# Side-chain replacements in a nanobody against a glyoxalase/fosfomycin resistance/dioxygenase domain-containing protein

The target was a glyoxalase/fosfomycin resistance/dioxygenase domain-containing protein.

Target sequence: MDFSFIAGFGPIGTVDSTSHDFWAGALGIPFEEAAPRYFHTEEVAGARAFAIWPLDQAAEATFGTPEWPADRPVPQAWIEFDVASPEAVAPAVEELRAKGLEILVEAHEEPWGQTTSRLQSPEGLLVGVSHTPWMHEPG

Starting nanobody (VHH), numbered sequentially along the chain: QLQLVESGGGLVQAGGSLRLSCTASGSIYYMGWFRQGPGKEREFVAVISWKKGSTYYVDSVKGRFTISRDNAKNTLYLQMNSLKSEDTAVYYCAARTGFPNPYMYWGKGTRVTVSS

Computed backbone of the complex, before any changes:
């Protein structure tokens, strides 16, 4: 599979203010609170987005419930890689499965026309292989 | 809580034009338009990344519809030209809080009717 870019990267955040105090307060990263307890910026180069993603919201997006499964590593960070087209996501997932990797979220279309899939790395990172249409268009 | 208020819907003849507006009450990163035609499921129309202005359109509206925004007013626009009867729908303003978080806010919708 060929990745076009890193669509996003950031910490999996704490339920209290501790993550925000560090990343926004101490490091001075210019977040906006784009949803309750979700802090997002597109002003830091290297990835198209940088965000503090609360664990309960990441669990909801991955497993459909706010509780991260007790038998899986709790991620400290998330990273998303975009492929060149929506149609390339499902073949990428099948390539990973053929290598013996567990797929947590199968390739599927989201309401905005994104195609999303997820797995966990050996380090425990929450990893996405996706296509986000508006990130491929010239800005 | 983010609130979205659409305006600009109405009755228009085929080949005509219409401009929809949507005002947001707070911070947004991705805003867009969806529509639901008679007897159909809600479908994606267009999206704009708020700060960069990058856009994406469903194929059926490319070249006819233009999405734009006014950052200072937190207002999203959809300029609809060369309207066809199949564009008849309730148009919904939508905002996504960010990527990868799938949390979405929706407006109440504005009706567009294209008469032949």
């Amino acid at each position: 599979m060929d990745f076009s870019f890193i669509a996003g990267f950031g910490p999996i955040g704490t339920v209290d203010s501790t993550s925000h105090d560090f990343w926004a307060g101490a490091l001075g990263i210019p977040f906006e609170e784009a949803a309750p307890r979700y802090f997002h910026t597109e002003e830091v180069a290297g990835a198209r987005a940088f965000a503090i993603w609360p664990l309960d919201q990441a669990a909801e997006a991955t497993f459909g419930t706010p509780e991260w499964p007790a038998d899986r590593p709790v991620p400290q960070a998330w990273i998303e890689f975009d492929v060149a087209s929506p149609e390339a996501v499902a073949p990428a997932v099948e390539e990973l499965r053929a290598k013996g990797l567990e797929i947590l979220v199968e390739a599927h279309e989201e309401p905005w026309g994104q195609t999303t899939s997820r797995l966990q790395s050996p380090e425990g990172l929450l990893v996405g292989v996706s296509h986000t249409p508006w990130m491929h268009e010239p800005g | 809580q983010l609130q979205l208020v659409e305006s600009g819907g109405g009755l228009v003849q085929a080949g005509g034009s219409l401009r929809l507006s949507c005002t947001a009450s707070g911070s947004i990163y991705y805003m867009g338009w969806f529509r639901q035609g008679p007897g159909k499921e809600r479908e994606f129309v267009a999206v704009i990344s708020w700060k960069k202005g990058s856009t994406y359109y469903v194929d059926s509206v490319k070249g006819r519809f233009t999405i734009s925004r006014d950052n200072a007013k937190n207002t999203l626009y959809l300029q609809m030209n060369s309207l066809k009867s199949e564009d008849t729908a309730v148009y919904y303003c939508a905002a996504r809080t960010g990527f990868p978080n799938p949390y979405m806010y929706w407006g109440k919708g504005t009706r567009v009717t294209v008469s032949s």

All structures and binding outcomes described here were predicted by computation, and none was measured.

## 1. N101F

Predicted binding after N101F was weaker than that of the starting design. Binder N101 had rested against target Y38 and W53 and formed a hydrogen bond with target Q57. Phenylalanine cannot make that bond and needs more room, either of which may have mattered, but the variant could not be placed reliably on the target.

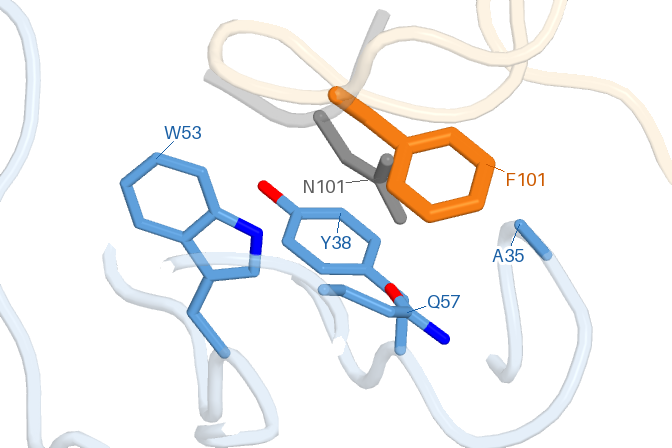
N101F near target Y38, W53 and Q57, with the old side chain in gray, the new one in orange and target residues in blue. Each close-up shows one of several predicted models, with close polar atoms joined by dashes; the text follows the consensus of the predictions, so the two can differ.

## 2. R96F

When the R96F variant was examined, its computed binding was about level with the starting design, and R96 was retained. The arginine had lain against target W112 and hydrogen-bonded to target Q114. Phenylalanine kept the W112 contact and also reached target W134, while the backbone of binder F99 took up a bond to Q114. These gains may have offset the loss of the arginine's bond.

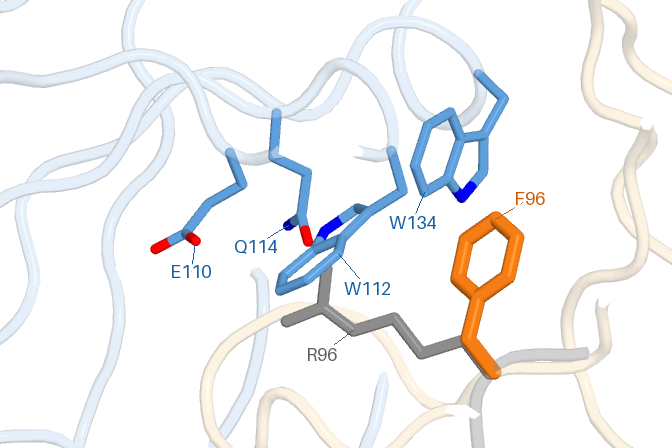
R96F beside target W112, Q114 and W134.

## 3. P102W

For predicted binding to the target, P102W was harmful relative to the starting design. Binder P102 had sat against A61 in a target helix, and no dependable arrangement emerged for the tryptophan variant. Proline is compact and restricts the backbone, so a large indole may have crowded the site or changed the shape of the binder loop.

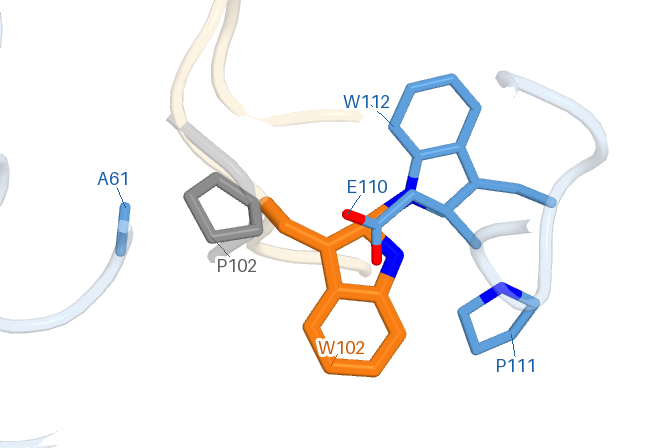
P102W with target A61, E110, P111 and W112.

## 4. G98N

Carrying G98N, the binder was expected to attach less firmly than the starting design. Binder G98 had only grazed target Y38 and H40, and the variant's position on the target was uncertain. The loop may need glycine's small size or backbone freedom here, beside binder F99 and its extensive contacts.

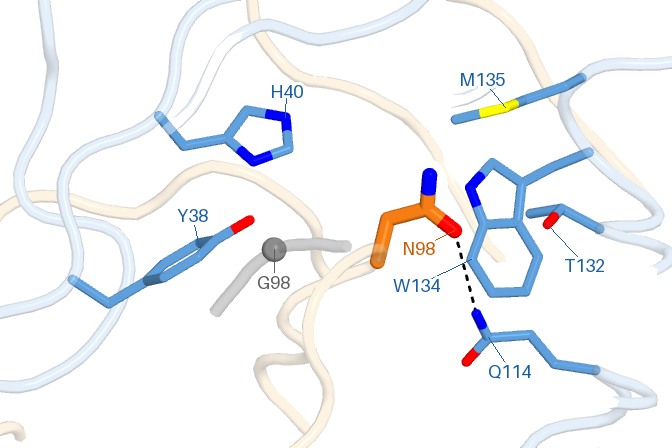
G98N among target Y38, H40, Q114 and W134.

## 5. Y105G

Y105G had essentially no effect on modelled binding, and the starting design remained the best so far. Binder Y105 had made only glancing contact with target A34, A35 and P36, and glycine made no lasting contact. Binder P102 also lost touch with target A61. Tolerance of losing the whole ring suggested that this tyrosine contributed little to the interface.

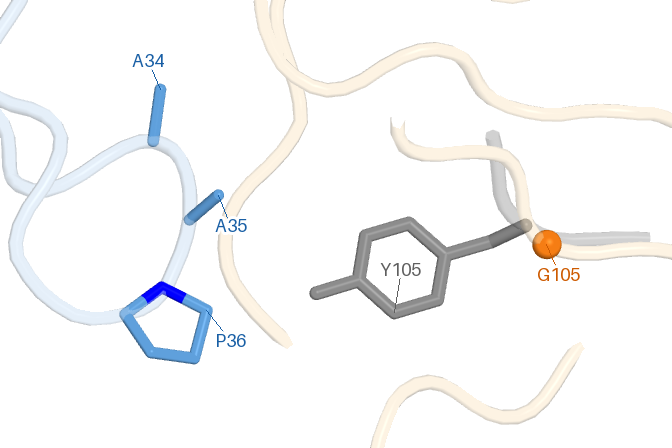
Y105G next to target A34, A35 and P36.

## 6. S49L

Upon S49L, the complex was predicted to form less readily than with the starting design. Binder S49 had lightly brushed target W134. A branched leucine may have been too large for the space beside that ring, although the variant gave no reliable bound structure to confirm this.

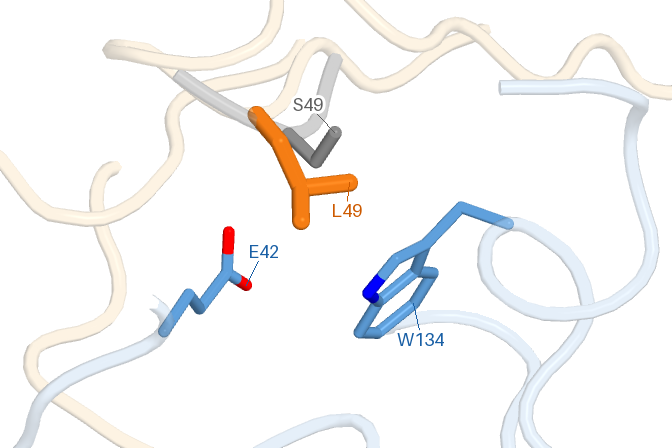
S49L near target E42 and W134.

## 7. Y30L

Predicted binding after Y30L was stronger, and this variant became the best design so far. Binder Y30 had hydrogen-bonded to target E42 and leaned on target W134. Leucine gave up the bond but touched both target tryptophans, W112 and W134. Its neighbor, binder Y29, gained packing and a hydrogen bond with W134, and binder T97 bonded to the backbone of target A34, while some contacts with target E32, A35 and Q114 lapsed. A smaller aliphatic side chain probably fitted the two indole rings better and let adjacent residues settle.

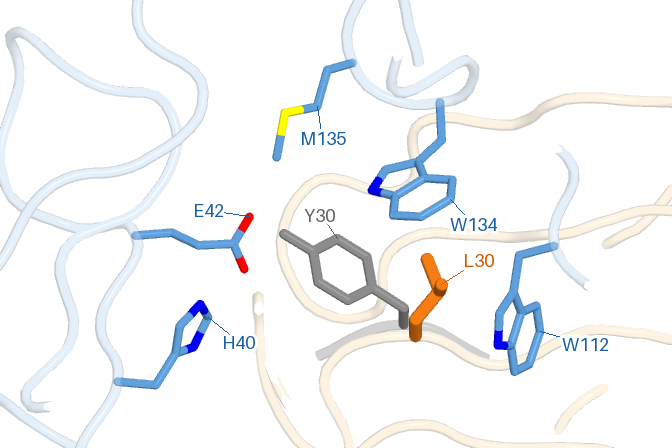
Y30L with target E42, W112 and W134.

## 8. R96E

Examined on the Y30L background, R96E gave approximate parity in computed binding and was not carried forward. Binder R96 had contacted target W112; glutamate preserved that contact and added a hydrogen bond to the same residue. Since reversing the charge made so little difference, a positive charge seemed unnecessary here, in agreement with R96F.

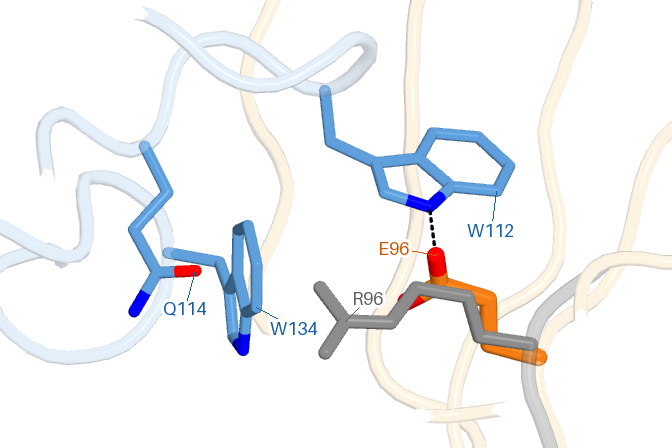
R96E beside target W112, Q114 and W134.

## 9. R96W

For modelled binding, R96W was detrimental compared with the Y30L design. Tryptophan lay against target W112 as arginine had, but binder L30 lost that partner, and binder Y29 lost its packing and hydrogen bond with target W134. New contacts elsewhere, with target G8, A34 and Y38, apparently did not compensate. Given that phenylalanine and glutamate had been tolerated, the bulkier indole may have displaced its neighbors.

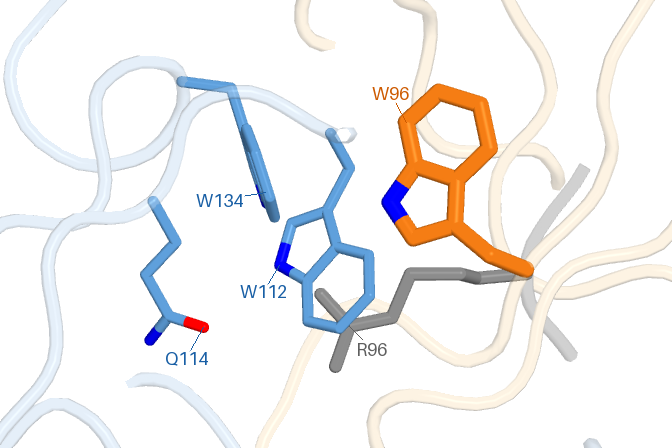
R96W beside target W112, Q114 and W134.

## 10. M104E

Carrying M104E, the binder was predicted to attach more firmly, making Y30L+M104E the best design so far. Binder M104 had made nonpolar contacts with target P111 and W112, whereas glutamate formed a hydrogen bond with W112. Bonds from binder R96 to target Q114 and from binder N101 to target Q57 also returned. A tryptophan offers an NH donor as well as a hydrophobic face, and pairing that donor with a carboxylate plausibly contributed to the gain.

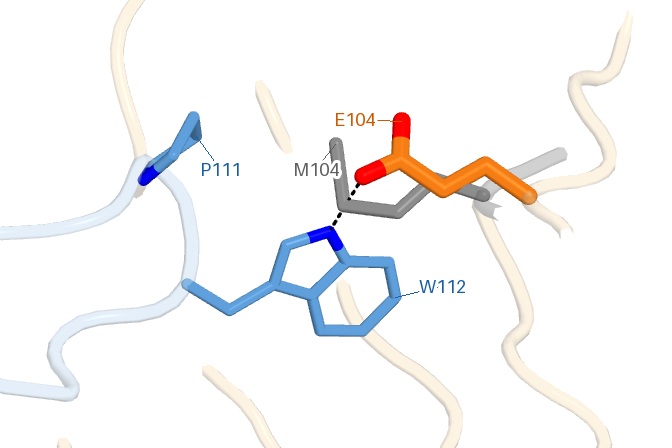
M104E next to target P111 and W112.

## 11. S54G

S54G was favorable for computed binding, and Y30L+S54G+M104E became the best design so far. Binder S54 had skimmed target W134, and glycine remained only marginally in touch with target W134, E137 and G139. Elsewhere, the backbone of binder P100 gained a hydrogen bond to target Y38, while binder N101 lost contact with Y38 and the two bonds regained in the preceding design disappeared. These mixed changes did not explain the improvement, although glycine may have eased the local backbone geometry.

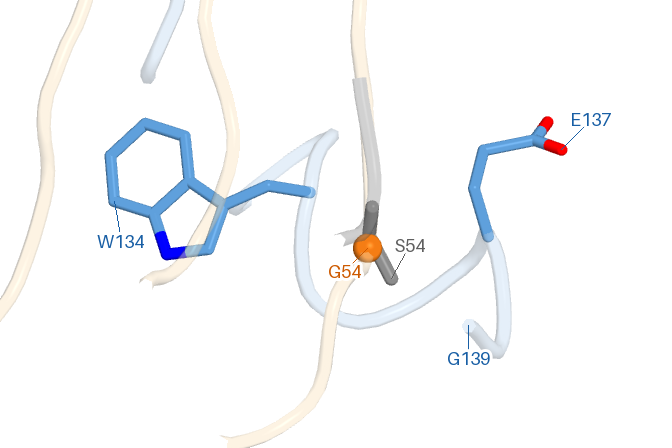
S54G near target W134, E137 and G139.

## 12. K51F

Upon K51F, the complex was expected to form far less readily than with the best design so far. Binder K51 had made a salt bridge with target E43; phenylalanine instead rested against target H40 and E42. Hydrogen bonds from binder T97 to target A34 and from binder P100 to target Y38 were also lost, although binder N101 recovered its bond to target Q57. The large penalty probably reflected breaking the charge pair and placing a nonpolar ring beside an acidic loop.

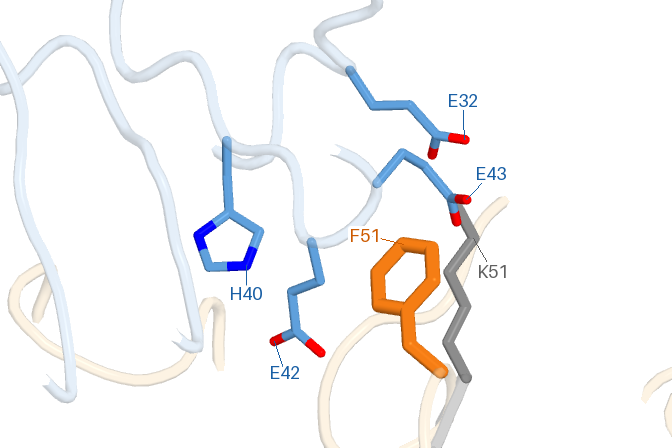
K51F among target E32, H40, E42 and E43.

## 13. A94Y

Modelled binding after A94Y was weaker than that of the best design so far. Both alanine and tyrosine contacted target W112, but with tyrosine present, binder L30 and V47 no longer reached that ring and binder E104 lost its hydrogen bond to it. The larger side chain appeared to keep its own contact at the expense of the surrounding pocket.

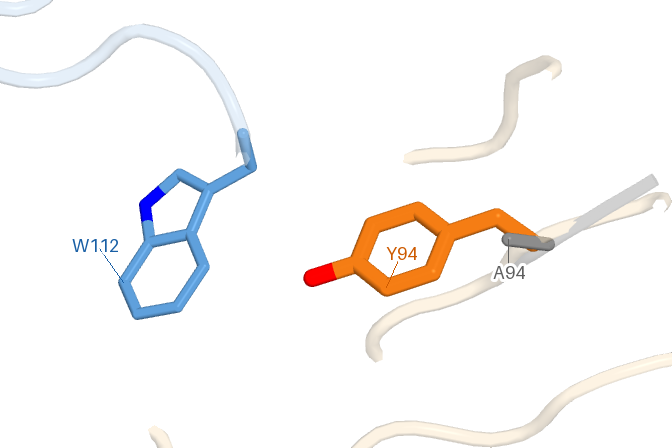
A94Y beside target W112.

## 14. L30V

Evaluation of L30V returned predicted binding roughly equal to that of the best design so far, and L30 was kept. Like leucine, valine touched both target W112 and W134. Binder R96 gained a hydrogen bond to target Q114 as binder P100 lost one to target Y38. Either branched aliphatic residue therefore seemed able to bridge the two tryptophans.

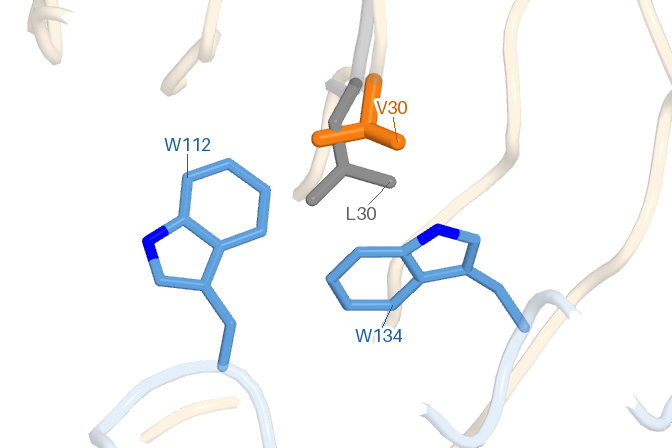
L30V with target W112 and W134.

## 15. A95S

For computed binding, A95S was harmful relative to the best design so far. Alanine and serine each made only faint contact with target W112. Binder P100 lost its bond to target Y38, but that had also happened without penalty in L30V, so the contacts offered no clear explanation. A polar hydroxyl may have been poorly accommodated within the binder itself.

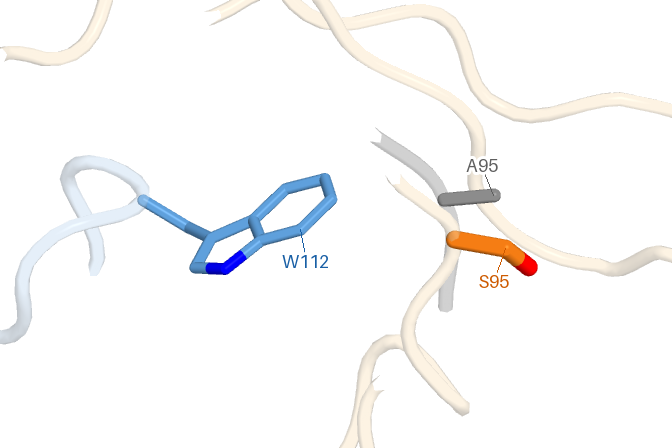
A95S near target W112.

## 16. A95V

Carrying A95V, the binder was expected to attach about as firmly as the best design so far, and A95 was retained. Valine, like alanine, scarcely reached target W112, and the only contact lost was between binder S49 and target W134. Taken with A95S, this suggested that the position accepted modest nonpolar bulk more easily than polarity.

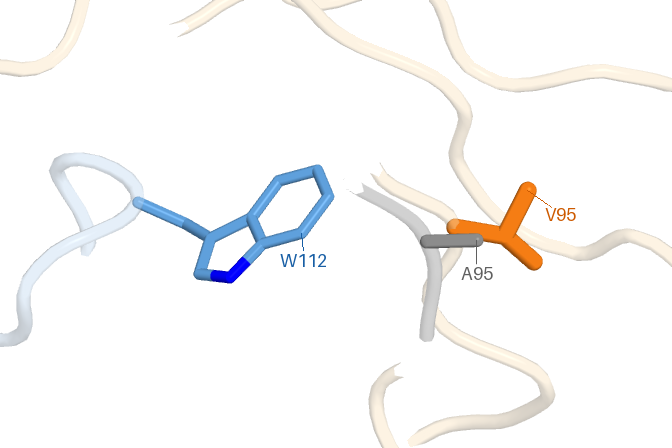
A95V near target W112.

## 17. Y56N

Y56N had no appreciable effect on predicted binding relative to the best design so far and was not adopted. Binder Y56 had rested on target P133, and asparagine did the same. This contact apparently did not require an aromatic ring.

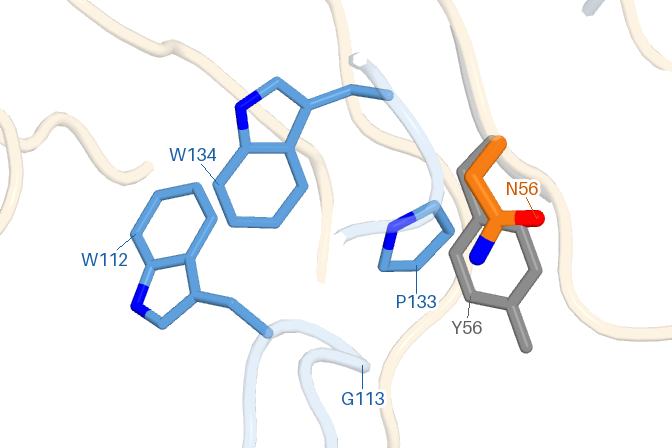
Y56N with target W112, G113, P133 and W134.

## Final design and target preferences

The best design overall was Y30L+S54G+M104E. Its predicted binding was far better than that of the starting design, and its interface was modelled with confidence.

Final sequence: QLQLVESGGGLVQAGGSLRLSCTASGSIYLMGWFRQGPGKEREFVAVISWKKGGTYYVDSVKGRFTISRDNAKNTLYLQMNSLKSEDTAVYYCAARTGFPNPYEYWGKGTRVTVSS

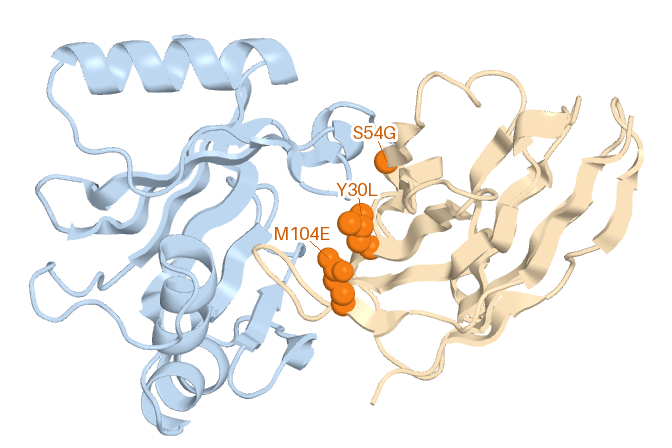
The whole final complex, with the target in pale blue, the binder in pale orange and the replacements Y30L+S54G+M104E as orange spheres.

The predictions favored a close, largely nonpolar fit around target W112 and W134. Binder L30 and V47 touched both rings, binder F34, F44, A94 and R96 lined W112, and binder Y29 and S49 met W134. Position 30 was best served by leucine or valine. Hydrogen bonds to the tryptophans, from binder Y29 and E104, complemented this packing, with glutamate preferred to methionine at 104. At the target's acidic loop, the models strongly favored keeping the positively charged binder K51 opposite target E43.

The binder loop from T97 to Y103 supplied much of the remaining interface. Its F99 lay against target A7, A49, E80, W134 and M135, and its P100 against target W53 and W78, although neither was varied. Within this loop, the predictions preferred glycine at 98, asparagine at 101 and proline at 102 to the larger residues tried. Elsewhere in the binder, they favored glycine at 54 and a small nonpolar residue at 95, while tolerating asparagine at 56, glycine at 105 and either phenylalanine or glutamate at 96.

The models argued chiefly against trading the lysine salt bridge for a hydrophobic contact, and against added bulk at binder positions 49, 94, 98, 101 and 102 or a tryptophan at 96. Around the target tryptophans, side chains that left room for their neighbors' contacts were predicted to bind better than larger ones that disrupted them.